Researcher: The target is a pyridoxamine 5'-phosphate oxidase N-terminal domain-containing protein from Actinomycetota.

Target sequence: MPDTEPTVHLDPRFSSPDATPPTWSAVRDALDAAALFWLSTVRRDGRPHVVPLPAVLHDGALHFCTGEQEQKAVNLAADPRCALSHGNGRDDEGLDVVVEGTAVAVTDRARLETLAQLWKTKLDWDFEATDRGFREVHGSGEAVVFALTPVKVLAFAKGESYSQTAYRF

Starting minibinder: SLAERAAALMERLKENAERSGDPELIEVAAEIDALPPDVKNAWFDFYGDNIDKLTADILKKVLKRFLMMLLSH

Here is the predicted structure of the unmutated complex.
């Protein structure tokens, strides 16, 4: 998420009469707290690819990592448009969030070092930064790191009062 | 081969666990030994070089992470 405030639009067609949009800070806090997301990418033939993985919020963007040969990485190399979503799987409470944008590989060594520290802090995952991404400290695994800077965020508040809100950057 | 290397490393891990007497290391070694053969071979390909340095807590963590990676590709 960029440091700038988004424009906020609550959709009255899909919100309780008295609903107010969640604050942007509440949406950021939900994304920062979430450990598991679903990454949606597009295959070359247009079929969706949707898989779970962890992500880390830093400096206005959601970051994730993947092996370079995995389907999600192949998809992003061909079409960087993607979404990261988080929800609790319930229909009666919670805040579901979808972040849409384009994924850009992170190659700056200093930024990768910071992100590796965040993977340790948030996820207890032991990575060492490399010039190309991450390497697992305890094994031979390597990963490319992507940054998803939001273009649009959707938040779906659930419960007796419900709302659908768009945040545009 | 990957299978021969994995078998040797599995025996080394079992020996390390028995020598340590740590019930958590014994437990996670048994869990790794019970993996399907192809998964076990891949796991040792990823982590085998460090096998003597991995504590029970690290082994549980990297096993969980490895299985999660297999599901998410």
């Amino acid at each position: 998420m960029p440091d700038t405030e988004p424009t906020v639009h609550l959709d009255p067609r899909f919100s309780s009469p008295d609903a107010t949009p969640p604050t942007w800070s509440a949406v950021r806090d939900a994304l920062d707290a979430a450990a598991l997301f679903w990454l949606s990418t597009v295959r070359r033939d247009g079929r969706p690819h949707v898989v779970p993985l962890p992500a880390v919020l830093h400096d206005g963007a959601l970051h994730f990592c993947t092996g370079e040969q995995e389907q999600k990485a192949v998809n992003l190399a061909a079409d960087p448009r993607c979404a990261l979503s988080h929800g609790n799987g319930r229909d009666d409470e919670g805040l579901d969030v979808v972040v849409e944008g384009t994924a850009v590989a992170v190659t700056d060594r200093a930024r990768l070092e910071t992100l590796a520290q965040l993977w340790k802090t948030k996820l207890d995952w032991d990575f060492e930064a490399t010039d190309r991404g991450f390497r697992e400290v305890h094994g031979s695994g390597e990963a490319v790191v992507f940054a998803l800077t939001p273009v649009k965020v959707l938040a779906f508040a659930k419960g007796e009062s419900y709302s659908q809100t768009a945040y545009r950057f | 081969s990957l299978a021969e290397r994995a078998a040797a490393l599995m025996e080394r891990l079992k020996e390390n666990a028995e020598r340590s007497g740590d019930p958590e290391l014994i437990e996670v070694a048994a869990e790794i030994d019970a993996l399907p053969p192809d998964v076990k071979n891949a796991w040792f390909d990823f982590y085998g070089d460090n096998i003597d340095k991995l504590t029970a807590d690290i082994l549980k963590k990297v096993l969980k992470r490895f299985l999660m990676m297999l599901l998410s590709h």

Modeller: Every structure and outcome here is computed, and none is measured.

Researcher: The first design combines V62M and H73F. Binder Val62 rests against target His138, while binder His73 touches target Glu70 and hydrogen-bonds through its backbone to His49. Should I worry about binding?

Modeller: Yes, it is predicted to worsen, so the starting design remains our reference. No reliable bound structure emerges to show which mutation is responsible.

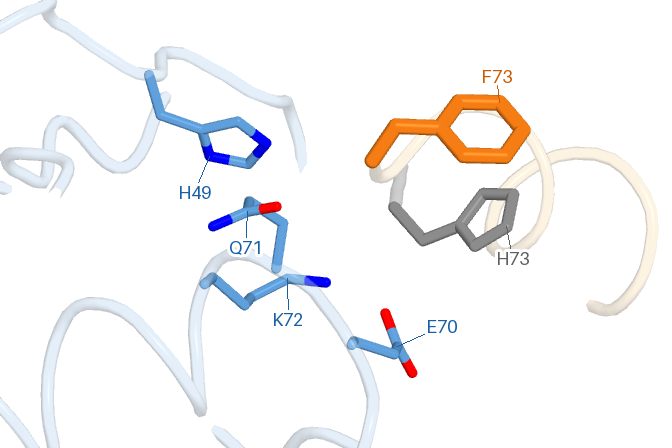
H73F, with the old side chain gray, the new one orange, and target His49, Glu70, Gln71 and Lys72 blue. The close-ups each come from a single predicted structure, whose polar contacts are dashed; only those that persist from model to model count as bonds in the text.

Researcher: Binder Arg65 lies against target Trp125 and hydrogen-bonds to Leu123's backbone. What affinity change is expected from R65Q together with H73Q?

Modeller: A large predicted increase, making this the reference. Gln65 keeps the Trp125 contact and bonds to target Asp124's backbone, while Gln73 pairs backbone to backbone with target Gln71. Binder Met69 also reaches Trp125. The binder's last helix may sit better, though neither mutation can take sole credit.

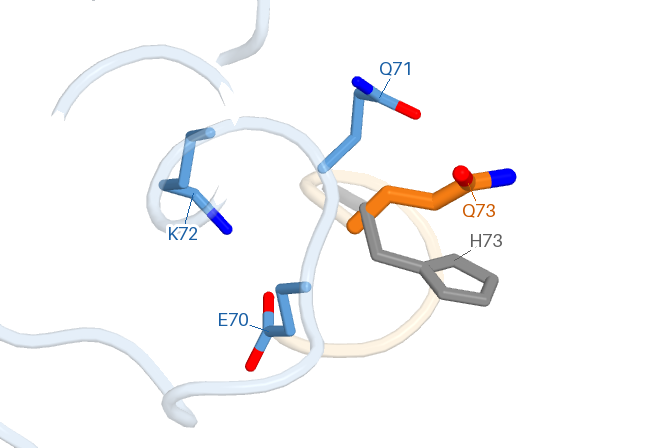
H73Q beside target Glu70, Gln71 and Lys72.

Researcher: Binder Asn50 hydrogen-bonds to target His138's backbone, and binder Lys61 forms salt bridges with target Asp124 and Asp126. Would N50S with K61W be a step backward?

Modeller: Yes, predicted binding worsens sharply, with no dependable placement of the binder. Losing the positive charge beside those aspartates is a plausible cause, but N50S may contribute.

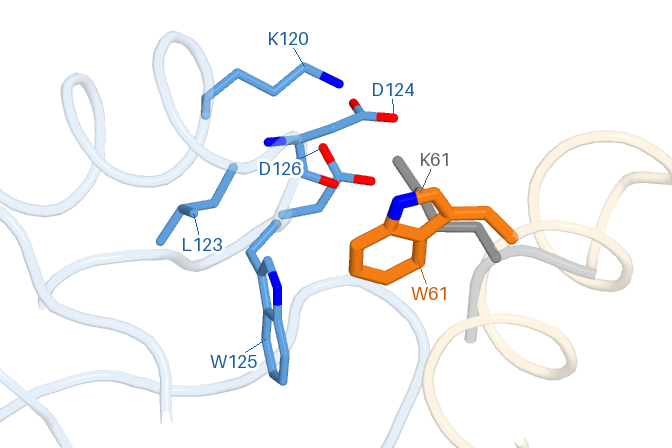
K61W overlaid on the reference pose, near target Lys120, Asp124 and Asp126.

Researcher: How do F46M and M68F alter recognition? Binder Phe46 touches target Gly141 and bonds through its backbone to Ser140; binder Met68 touches target Leu36.

Modeller: Modelled recognition improves, and this becomes the reference. Met46 preserves the old contacts, while Phe68 spreads across target Leu36, Pro52 and Leu53. Binder Ser72 gains a hydrogen bond to Pro52's backbone. The ring probably covers this hydrophobic patch better, although its effect isn't isolated.

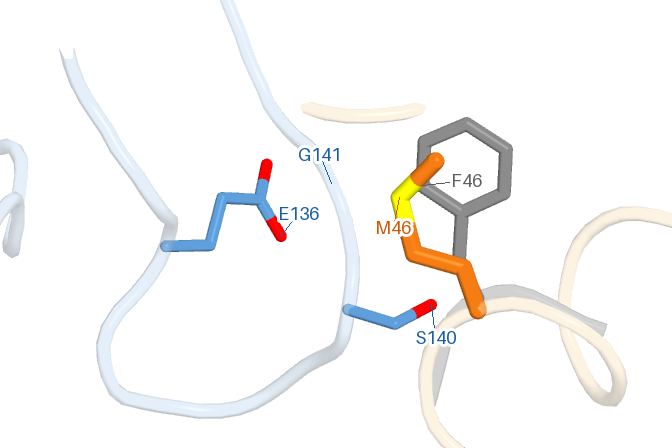
F46M beside target Glu136, Ser140 and Gly141.

Researcher: Binder Ala42 has no lasting target contact, and binder Ile58 leans on target His138. I'm worried A42E with I58L might wreck binding. Should I be?

Modeller: No, predicted binding is about the same, so the reference stays. Glu42 finds no steady partner either, and Leu58 still meets His138, as seems reasonable for a similarly sized hydrophobic residue.

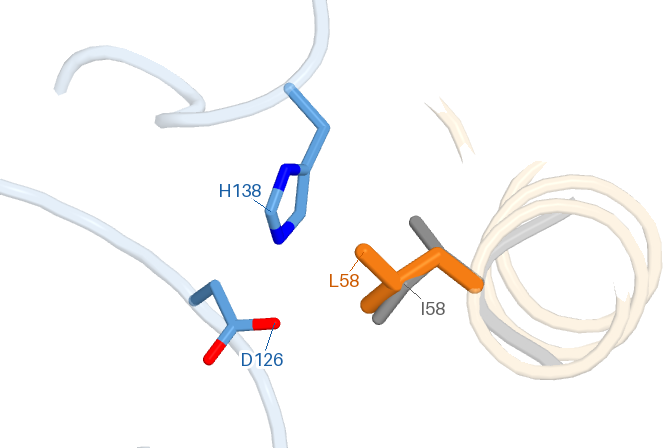
I58L near target Asp126 and His138.

Researcher: Besides its salt bridges, binder Lys61 bonds to target Asp124's backbone, but it also sits near the target's positive Lys120. What should K61Q do to affinity?

Modeller: A large decrease is predicted. Gln61 keeps the backbone bond without the salt bridges, and binder Ser72 loses its bond to target Pro52. Attraction to the aspartates apparently outweighs any repulsion from Lys120.

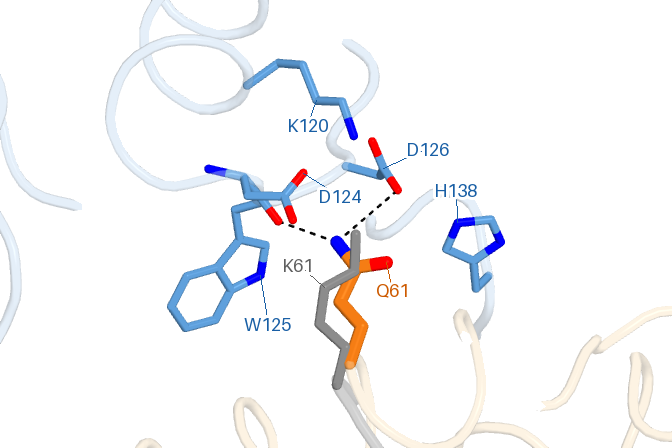
K61Q among target Lys120, Asp124 and Asp126.

Researcher: Binder Tyr47 hydrogen-bonds to target Glu136 and nestles against it, His138 and Gly139. Would Y47D set us back?

Modeller: Yes, predicted binding is far worse, and the bound arrangement is uncertain. Aspartate removes the ring and may be repelled by Glu136.

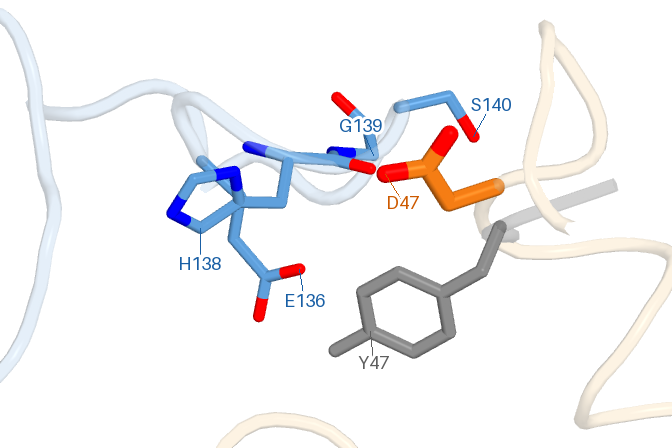
Y47D overlaid on the reference pose, with target Glu136, His138 and Gly139.

Researcher: How does Y47F, which removes only that tyrosine's hydroxyl, affect recognition?

Modeller: Computed recognition worsens. Phe47 retains the packing but loses the hydrogen bond to target Glu136. The loss is milder than with aspartate, suggesting that ring and hydroxyl both contribute.

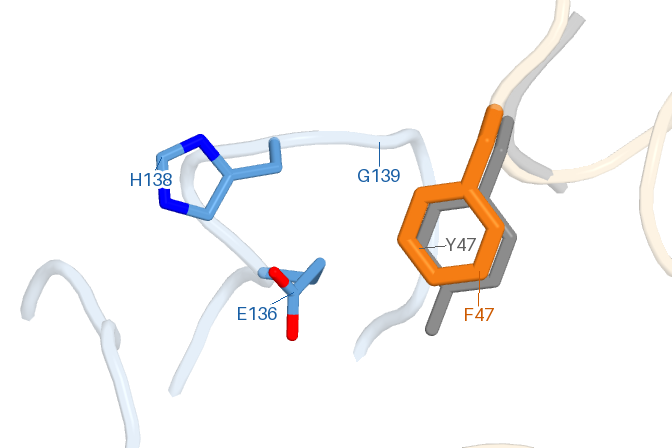
Y47F against target Glu136, His138 and Gly139.

Researcher: Y47E with K61H changes the binder's partners for target Glu136 and the aspartates together. Is that cause for concern?

Modeller: Yes, binding is predicted to fall steeply, and no trustworthy pose emerges. Glutamate may repel Glu136, while histidine, shorter than lysine and mostly neutral, probably cannot sustain the salt bridges. Their separate shares are unknown.

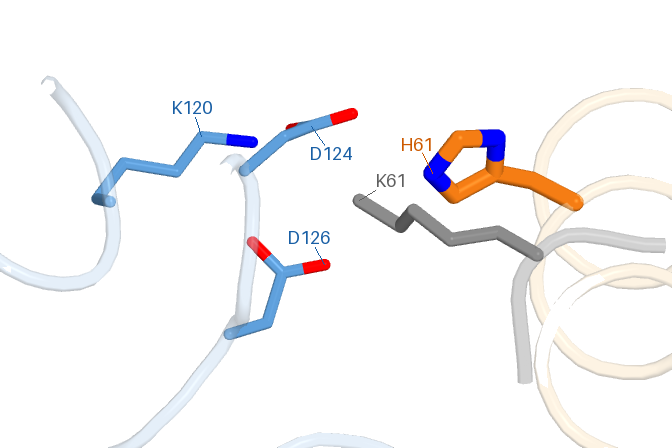
K61H overlaid on the reference pose, beside target Lys120, Asp124 and Asp126.

Researcher: Binder Met46 touches target Gly141 and bonds through its backbone to Ser140. What is the expected affinity change for M46R?

Modeller: An increase is predicted, and this becomes the reference. Arg46 gives up the Gly141 contact, keeps the backbone bonding and adds a salt bridge to target Glu136. That charge pairing likely explains the gain.

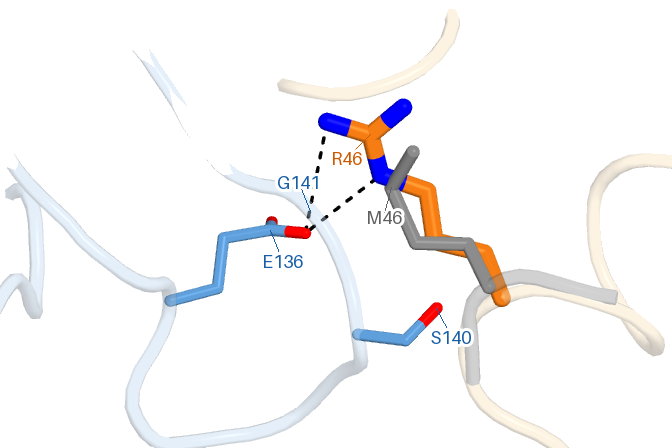
M46R with target Glu136, Ser140 and Gly141.

Researcher: Binder Ile58 and Met69 contact target His138 and Trp125, respectively. Would I58S with M69Y be a step backward?

Modeller: Yes, a long one in the predictions. Ser58 only grazes His138. Tyr69 reaches target Leu36, Leu53, Pro54 and Trp125, but binder Phe68 loses target Pro52 and Leu53, and binder Ser72 loses its bond to target Lys72. Serine may be too small, tyrosine may crowd its neighbour, or both.

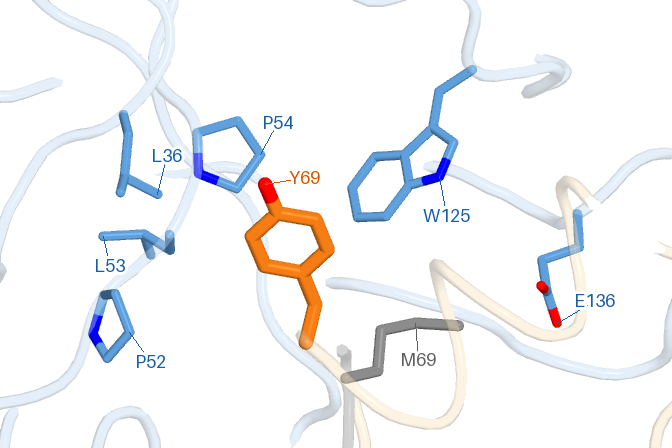
M69Y among target Leu36, Leu53, Pro54 and Trp125.

Researcher: At those same positions, how do I58Y and M69F alter recognition?

Modeller: Predicted recognition is much poorer. Tyr58 keeps target His138 and hydrogen-bonds to Asp126; Phe69 meets target Cys65, Thr66 and Trp125. However, binder Val62 leaves His138, and binder Arg46 loses some backbone bonding to target Ser140. Either ring might shift the binder at the expense of existing contacts.

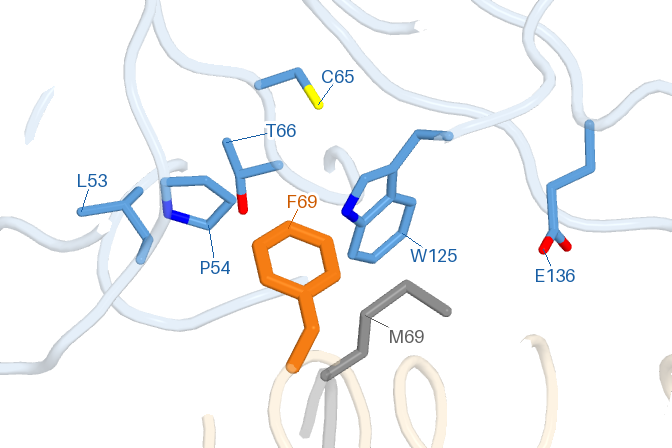
M69F near target Cys65, Thr66 and Trp125.

Researcher: Binder Gln65 bonds to target Asp124's backbone and touches Trp125. Should Q65V worry me?

Modeller: Yes, modelled binding is far weaker. Val65 still touches Trp125 but cannot make that hydrogen bond. Binder Lys61 also loses its bond to Asp124's backbone, while binder Leu54 and Gln73 lose contact with target His138 and Glu70, respectively. Glutamine's amide may help position the whole helix.

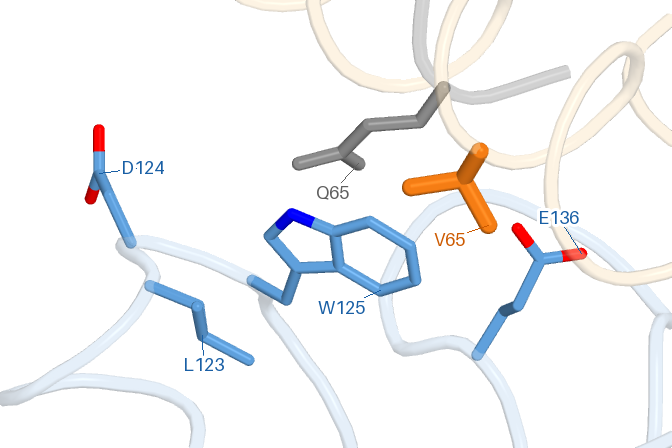
Q65V beside target Leu123, Asp124 and Trp125.

Researcher: What affinity change is expected when K61G removes the side chain bridging the target's aspartates?

Modeller: A large predicted drop. Gly61 makes no lasting contact, and a new backbone bond between binder Gln73 and target Lys72 doesn't compensate. Lost charge pairing again seems likely, and glycine may also loosen the helix.

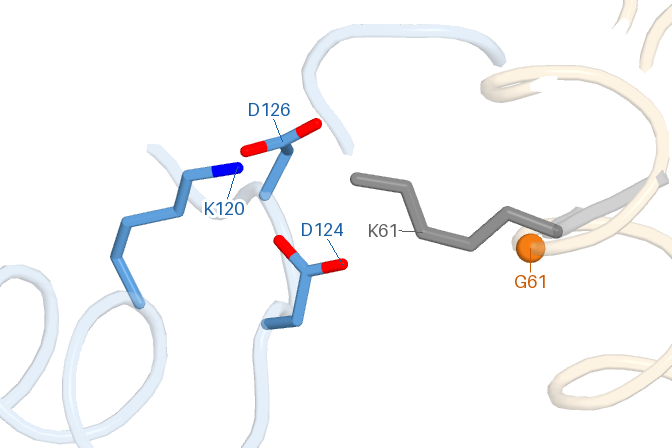
K61G near target Lys120, Asp124 and Asp126.

Researcher: Binder Arg46 pairs with target Glu136, and binder Phe68 covers target Leu36, Pro52 and Leu53. Would R46N with F68W lose ground?

Modeller: Yes, predicted binding worsens. Asn46 hydrogen-bonds to target Glu136, Ser140 and Gly141 but lacks the salt bridge, and Trp68 touches only Pro52. The missing charge, a poorly fitting larger ring, or both could be responsible.

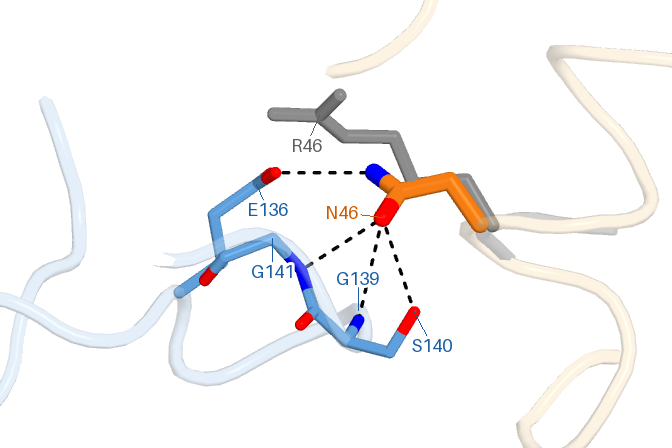
R46N with target Glu136, Ser140 and Gly141.

Researcher: Which design ranks best overall?

Modeller: The one carrying F46R, R65Q, M68F and H73Q relative to the start. It is predicted to bind far better, with a confidently modelled interface.

Its sequence: SLAERAAALMERLKENAERSGDPELIEVAAEIDALPPDVKNAWFDRYGDNIDKLTADILKKVLKQFLFMLLSQ

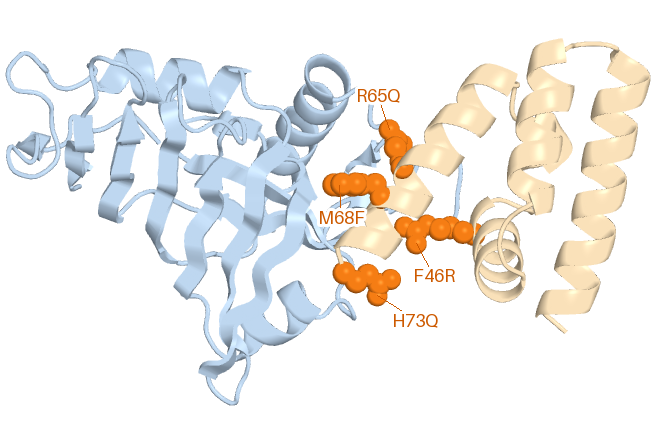
The final complex, with the target pale blue, the binder pale orange and side chains differing from the start as orange spheres.

Researcher: What does this target want from a binder?

Modeller: The predictions favor positive side chains facing its acidic residues: binder Arg46 at target Glu136, and binder Lys61 at target Asp124 and Asp126. They also favor binder Tyr47, with both ring and hydroxyl, and binder Gln65, whose amide reaches the target's backbone. Single mutations support each choice.

Paired mutations suggest, less firmly, keeping binder Phe68 on the hydrophobic patch, isoleucine or leucine at 58 against target His138, flexible Met69 against target Trp125, and Gln73 at the binder's end. Avoid acidic residues at 47, losing the charge at 61 or the amide at 65, and extra bulk that gains local contacts while displacing established ones.